Mutational analysis of a minibinder against a YqgE/AlgH family protein

A glutamine in a loop of the target lay against both interface helices of the starting design, a 63-residue minibinder. The target was a YqgE/AlgH family protein from Reichenbachiella sp., possibly a single domain of it. All structures and binding outcomes were computational estimates, and none was measured.

Target sequence: MDYFHSKQKFNPQRGDVLISEPYLPDPNFERTVVLICEHDENGTFGYVLNKPTTALFDEVIDQVNDFGEKLFIGGPVQQDTLHFIHRAPDLMPEGKDVGGGIYWGGDYDKLLSYIDLKQLNPRDFRFFLGYSGWAAGQLEEELEAKSWIVCKGISAQRVFDIEESMLWKEVLESLGGKFKMFANYPADPNMN

Starting binder sequence: GLSSSEQYNFFVLAYEILPEEGGKPKMILKVARYVQELMKEYPDITAEEFAEKVIEFLKEEKQ

The predicted pose of the binder on its target:
């Protein structure tokens, strides 16, 4: 285990991603990628990028029709709330800057209006139920416990243009070295 | 109590059960609220117990 956690001390920052540990034969581990949207002395907030539900936006949100975009599980907090990220600051200037051309949130009424008027490109948005939150110091404790690998700064292209099922592997490979090898390990430990 | 990772895994499980039990996609918000309450009431719940309660909830909601 120490082999996978070289003593690279990253201060996690907004725009970074957290990647689940690639090589533990624990059936409770999932290959997840979390985008950090805010990080300060009060805690950390973000979204799991790569876990879609089977539900579509227009199947859950009654105010719109003909908008068959996937809903993702953003995290365990407030699962009955809708959140979004985007790369469309001209349409949604109210969004908060994450970095790398990525923004979170904005004006929900404007979002619904743009959907109704077909004025947004759905590839520029991702929609979540709930979010991931860590209290002050909690993320640092989880990093010390080797629960996550930190990848510094992710681009909007990587978030929005890569298929979500490939995102964990893609980000892990981008770290190079040993991580490139681990990205190619089988997901099923019984196949070793 | 349940860690954030455990809570997350229970939501994933519930959202997988929903279509398997024939639940309609718009029930996802009702399931989310039920799961939140379930985890508060039963912080030591096992995955098997959890799945049984979600399945029972979905059967009642389809009527």
């Amino acid at each position: 285990m120490d082999y996978f956690h070289s003593k690279q001390k990253f201060n996690p920052q907004r725009g970074d991603v957290l990647i689940s540990e690639p090589y533990l034969p624990d059936p409770n581990f999932e290959r997840t990628v979390v985008l950090i949207c805010e990080h300060d002395e009060n805690g950390t907030f973000g979204y799991v990028l790569n876990k879609p539900t089977t539900a579509l936006f227009d199947e859950v949100i009654d105010q719109v029709n003909d908008f068959g975009e996937k809903l993702f599980i953003g995290g365990p907090v407030q699962q009955d709330t809708l959140h979004f990220i985007h790369r469309a600051p001209d349409l949604m200037p109210e969004g908060k800057d994450v970095g790398g051309g990525i923004y979170w949130g904005g004006d929900y009424d404007k979002l619904l209006s743009y959907i109704d008027l077909k004025q947004l490109n759905p590839r520029d948005f991702r929609f979540f139920l709930g979010y991931s939150g860590w209290a002050a110091g909690q993320l640092e404790e989880e990093l010390e416990a080797k629960s996550w690998i930190v990848c510094k700064g992710i681009s909007a292209q990587r978030v929005f243009d890569i298929e979500e099922s490939m995102l964990w592997k893609e980000v892990l490979e981008s770290l190079g070295g040993k991580f490139k090898m681990f990205a190619n390990y089988p997901a099923d430990p019984n196949m070793n | 109590g349940l860690s954030s990772s455990e809570q997350y895994n229970f939501f994933v499980l519930a959202y997988e059960i929903l279509p398997e039990e024939g639940g309609k996609p718009k029930m996802i918000l009702k399931v989310a609220r039920y799961v939140q309450e379930l985890m508060k009431e039963y912080p030591d719940i096992t995955a098997e117990e959890f799945a049984e309660k979600v399945i029972e909830f979905l059967k009642e909601e389809k009527q």

Binder helix 1 initially met target Val48, Ile73, Pro76 and that glutamine, Gln79. Helix 2 covered target Ala55, Val60 and Leu129 and formed salt bridges with Asp62 and Asp80. Each trial mutated the current lead, the best design up to that point, and was compared with it.

In trial 1, Lys26Phe/Leu29Tyr presumably made the binder inferior to the current lead in binding the target. On helix 2, Lys26 had formed the salt bridge with target Asp62, and Leu29 had rested on Val60 and Asp80. The variant could not be placed reliably, so its contacts were unknown. Either the lost charge or the bulkier ring could have been responsible.

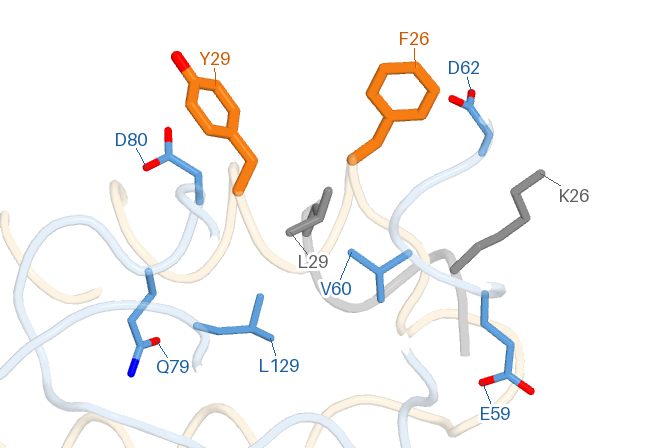
Lys26Phe/Leu29Tyr near target Val60, Asp62 and Asp80, with old side chains gray, new ones orange and target residues blue. Each close-up shows one of several predicted models, with close polar atoms joined by dashes; only those that persist from model to model count as bonds in the text.

In trial 2, the Phe11Tyr/Gln36Met variant's predicted affinity rose far above that of the current lead. Tyr11 on helix 1 retained the phenylalanine's contacts with target Pro76 and Gln79, its added hydroxyl plausibly suiting this partly polar loop. On helix 2, Gln36 had only grazed target Gln78, Gln79 and Asp80, whereas Met36 settled against Asp80. Binder Asn9 also gained a hydrogen bond to the backbone of target Phe29. Both mutations were kept, although their contributions were not separated.

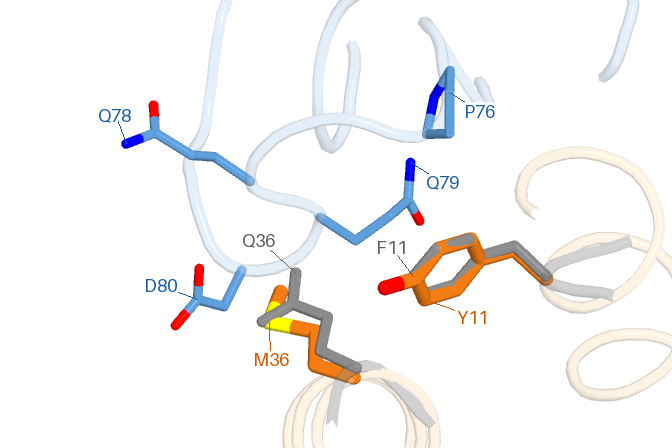
Phe11Tyr/Gln36Met beside target Pro76, Gln78, Gln79 and Asp80.

In trial 3, with Ser5Arg/Tyr11Asn included, the binder was expected to underperform the current lead by a wide margin. Ser5 on helix 1 had touched target Phe29, but the long arginine merely brushed Ser20, Glu30, Ser147 and Trp148. Asn11 still reached Pro76 and Gln79, though presumably with less surface than a ring. Binder Gln7 gained contact with Pro76, while Asn9 lost its hydrogen bond.

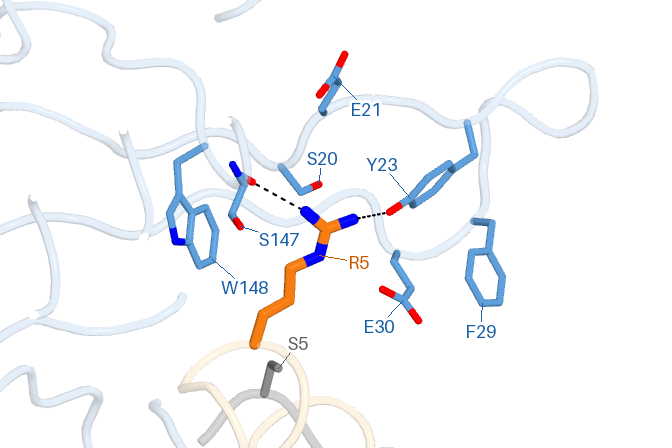
Ser5Arg near target Ser20, Phe29, Glu30 and Trp148.

In trial 4, Tyr8Leu/Met39Phe made the binder superior to the current lead in predicted binding. Tyr8 on helix 1 had touched target Phe29, Val48, Lys51, Ile73, Gly75 and Pro76 and hydrogen-bonded to the Ile73 backbone. Leu8 kept only the aliphatic Val48 and Ile73, and position 39 on helix 2 had no consistent target contact before or after. Binder Gln7 now met Pro76, Pro19 met Thr54, and the Tyr15 backbone hydrogen-bonded to Thr54, although the Asn9 hydrogen bond and Pro25's contact with Ala55 disappeared. The smaller leucine may have let the helix reseat, but an indirect effect of Phe39 remained possible. Both were carried forward.

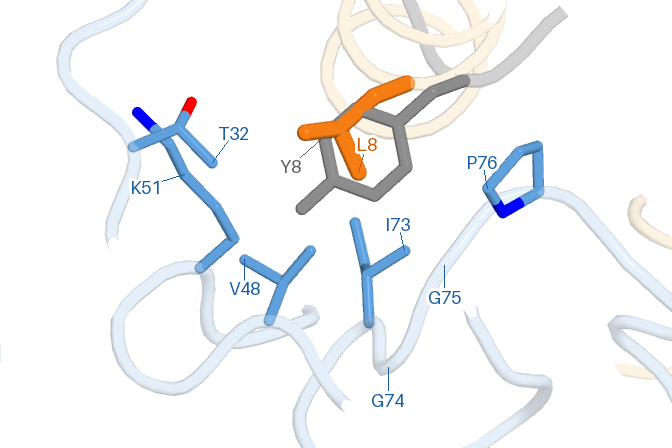
Tyr8Leu among target Val48, Lys51, Ile73 and Pro76.

In trial 5, the Ser4Phe variant's computed affinity climbed far above that of the current lead. Ser4, near the start of helix 1, had scarcely reached target Pro76. The phenyl ring lay against Val48, Pro76, Ser132, Trp134 and Trp148, apparently filling a largely hydrophobic pocket that serine had left vacant. The gain belonged to this single mutation, which was retained.

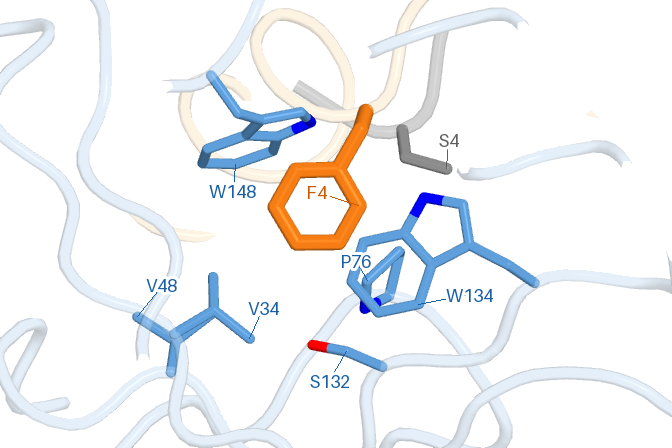
Ser4Phe with target Val48, Pro76, Ser132, Trp134 and Trp148.

In trial 6, a binder carrying Tyr15Phe/Ile28Asn was predicted to fall far short of the current lead. Tyr15 on helix 1 had lain against target Thr53, Ile73 and Gln79 and hydrogen-bonded to Gln79. Ile28 on helix 2 had covered Thr53, Ala55, Val60 and Leu129. No dependable binding arrangement emerged. Removing the tyrosine hydroxyl and placing an amide on a mostly nonpolar patch were both plausible causes.

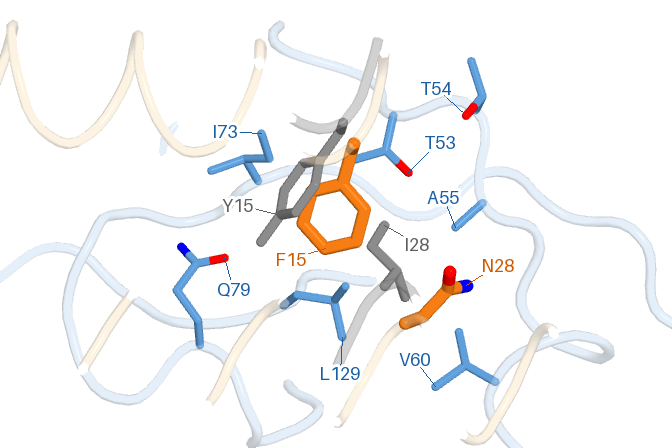
Tyr15Phe/Ile28Asn near target Thr53, Val60, Ile73, Gln79 and Leu129.

In trial 7, Phe4Trp/Arg33Tyr presumably left the binder far inferior to the current lead in binding. Phe4 had occupied the pocket beside target Trp134 and Trp148, and Arg33 on helix 2 had formed the salt bridge with Asp80. The variant's position on the target was uncertain. The indole may have been too large, or the ion pair important, or both.

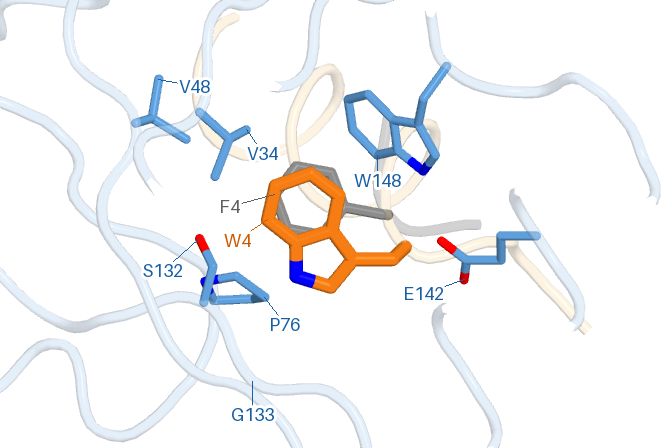
Phe4Trp near target Val48, Pro76, Ser132 and Trp148.

In trial 8, the Tyr11Leu/Met36Phe variant's affinity probably sank below that of the current lead. Leu11 touched target Ile73, Pro76 and Gln79, as Tyr11 did in the lead. Met36 had rested on Gln78 and Asp80, whereas Phe36 found no lasting partner. Binder Asn9 gained contact with target Asn28. A flexible methionine may have followed the loop better than a rigid ring, though the loss of Tyr11 could also have mattered.

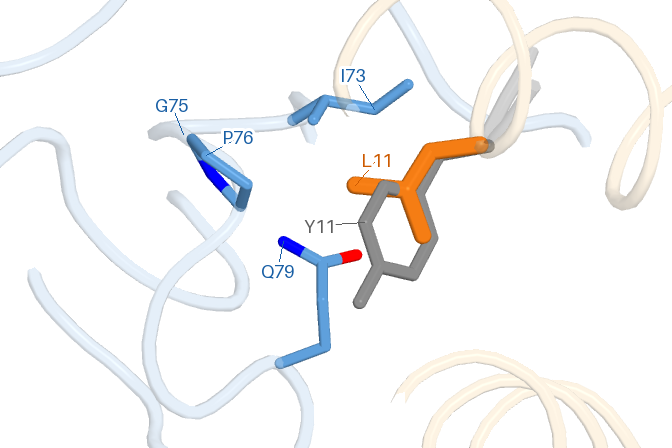
Tyr11Leu beside target Ile73, Pro76 and Gln79.

In trial 9, with Tyr11Leu/Ala32Tyr present, the binder was expected to bind less well than the current lead. Leu11 kept target Pro76 and Gln79 but lost Ile73. Ala32 on helix 2 had touched Gln79, and Tyr32 added Gln78, including a hydrogen bond to its backbone. Binder Asn9 reached Glu30, but Ile28 lost Ala55, and Leu29 lost Val60 and Leu129. The large ring may have levered helix 2 off its hydrophobic patch, although neither mutation was tested alone.

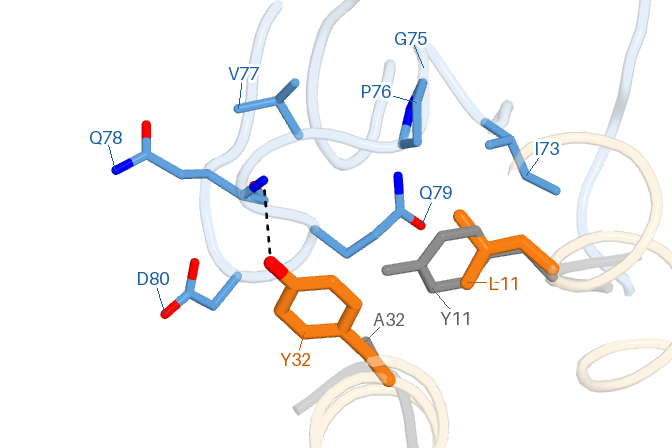
Tyr11Leu/Ala32Tyr with target Ile73, Pro76, Gln78 and Gln79.

In trial 10, Ala32Ser/Arg33Glu made the binder far inferior to the current lead in modelled binding. Ala32 had sat against target Gln79, and Arg33 had paired with Asp80. The variant yielded no trustworthy complex. Turning a salt bridge into facing negative charges was a likely cause, but the more polar serine could have contributed.

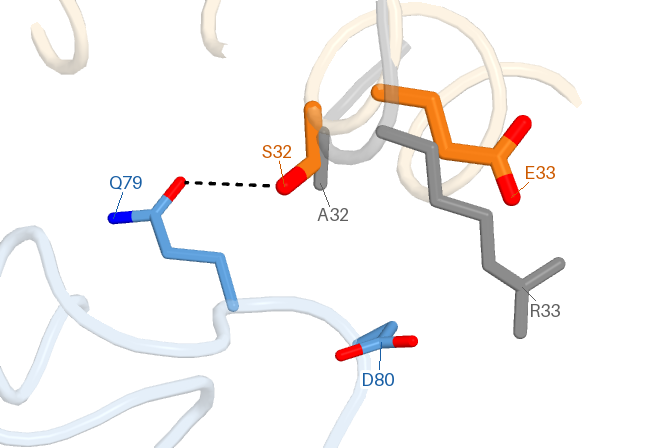
Ala32Ser/Arg33Glu opposite target Gln79 and Asp80.

In trial 11, the Ala32His variant's predicted affinity dropped far below that of the current lead. This mutation alone, replacing the methyl group against target Gln79, left the binder without a well-defined placement. Together with the serine and tyrosine variants, it suggested that this close approach suited a small, nonpolar side chain.

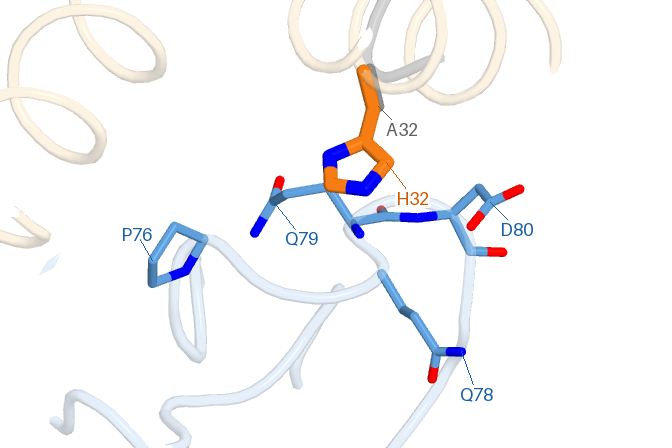
Ala32His laid onto the earlier design's pose, near target Gln78, Gln79 and Asp80.

In trial 12, a binder containing Leu8Lys/Leu29Ile was expected to trail the current lead badly. Leu8 had contacted target Val48 and Ile73, and Leu29 had contacted Val60, Asp80 and Leu129. The new contacts could not be established with confidence. Lysine would bring charge to a nonpolar surface, close to target Lys51, while beta-branched isoleucine might fit the helix or its patch less well.

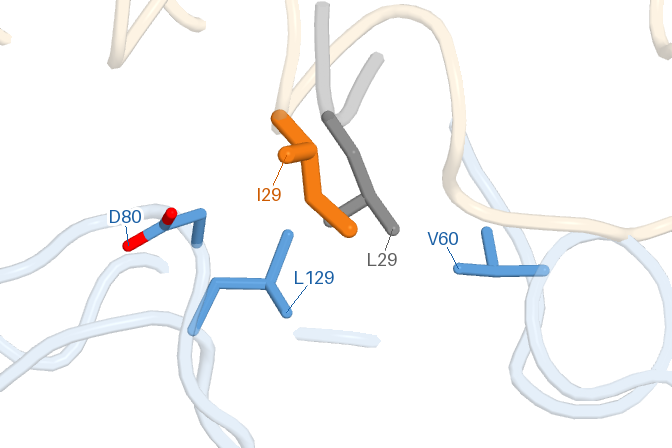
Leu29Ile laid onto the earlier design's pose, near target Val60, Asp80 and Leu129.

In trial 13, Leu29Phe presumably made the binder inferior to the current lead at binding the target. The ring kept target Val60, Asp80 and Leu129 and added Ile61. However, binder Ile28 lost Ala55, and both Tyr15 and Pro19 lost their links to Thr54. The extra bulk apparently gained local contact at the cost of the neighboring fit.

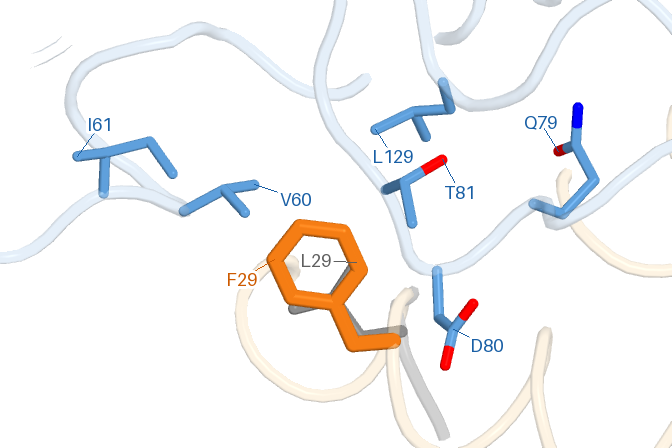
Leu29Phe among target Val60, Ile61, Asp80 and Leu129.

In trial 14, the Ile28Tyr variant's affinity probably fell far below that of the current lead. Tyr28 retained target Ala55 and Val60 and hydrogen-bonded to Thr54, but gave up Thr53 and Leu129. Binder Tyr11 lost Ile73, and Tyr15 and Pro19 lost Thr54. The new hydrogen bond seemingly did not repay the disrupted packing of both helices.

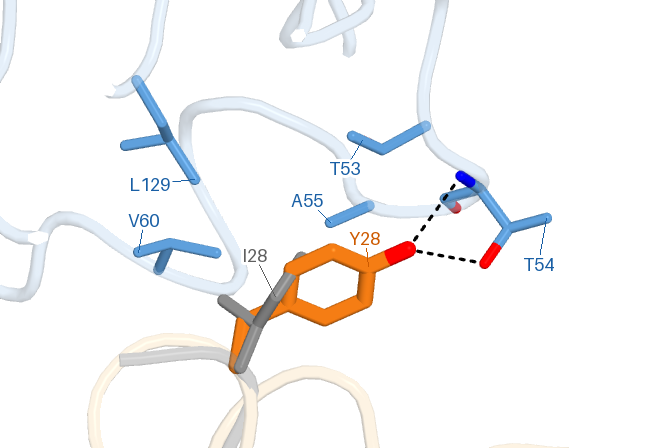
Ile28Tyr with target Thr53, Thr54, Ala55, Val60 and Leu129.

In trial 15, with Leu8Phe/Asn9Tyr included, the binder was predicted to bind much more weakly than the current lead. Phe8 added target Lys51 and Gly75 to the leucine's contacts with Val48 and Ile73. Position 9 switched from target Phe29 to Asn28, and binder Tyr11 lost Ile73. Adjacent rings may have shifted helix 1, but the contacts did not explain so large a decline.

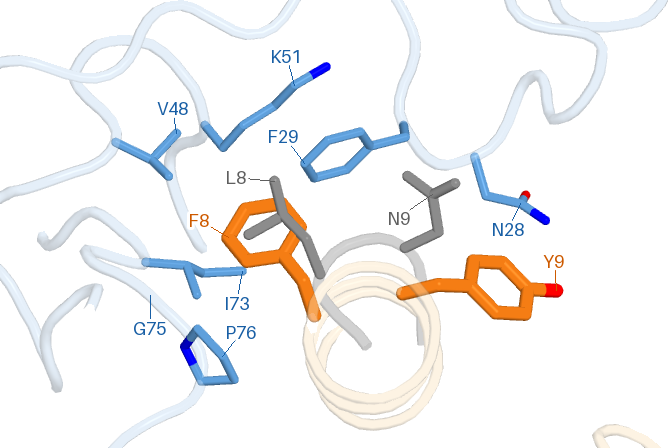
Leu8Phe/Asn9Tyr near target Asn28, Phe29, Val48, Lys51 and Ile73.

The best design overall was that of trial 5, carrying Ser4Phe/Tyr8Leu/Phe11Tyr/Gln36Met/Met39Phe. Its interface was confidently modelled, and it was predicted to bind far better than the starting design.

Final binder sequence: GLSFSEQLNFYVLAYEILPEEGGKPKMILKVARYVMELFKEYPDITAEEFAEKVIEFLKEEKQ

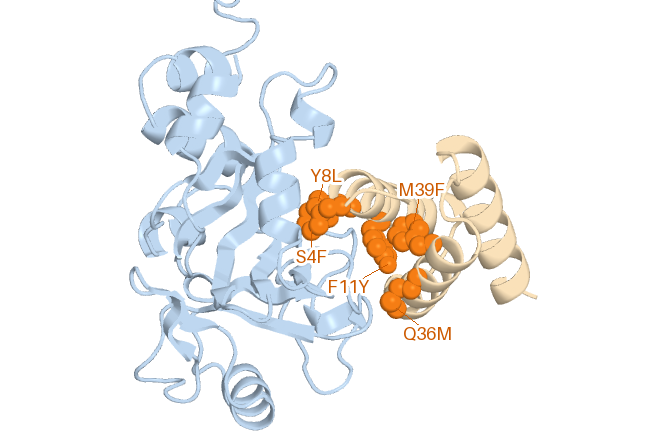
The final complex, with the target pale blue, the binder pale orange and side chains that differ from the start as orange spheres.

On helix 1, the predictions favored phenylalanine at binder position 4, against target Trp134 and Trp148, the only gain traced to a single mutation. Paired mutations also pointed, less firmly, to leucine at 8 against Val48 and Ile73, and to tyrosines at 11 and 15 around Gln79. On helix 2, they favored aliphatic Ile28 and Leu29 over target Val60 and Leu129, and a small Ala32 against Gln79. Flexible Met36 and positive charges at 26 and 33, facing target Asp62 and Asp80, were supported only by paired mutations.

The predictions argued most directly against rings at binder positions 28, 29 and 32, and more tentatively against polar or charged replacements at 8 and 28, tryptophan at 4 and an acid facing Asp80. They favored filling vacant hydrophobic space while preserving the fit of both helices, since extra contacts from enlarging an already packed side chain repeatedly came with losses elsewhere.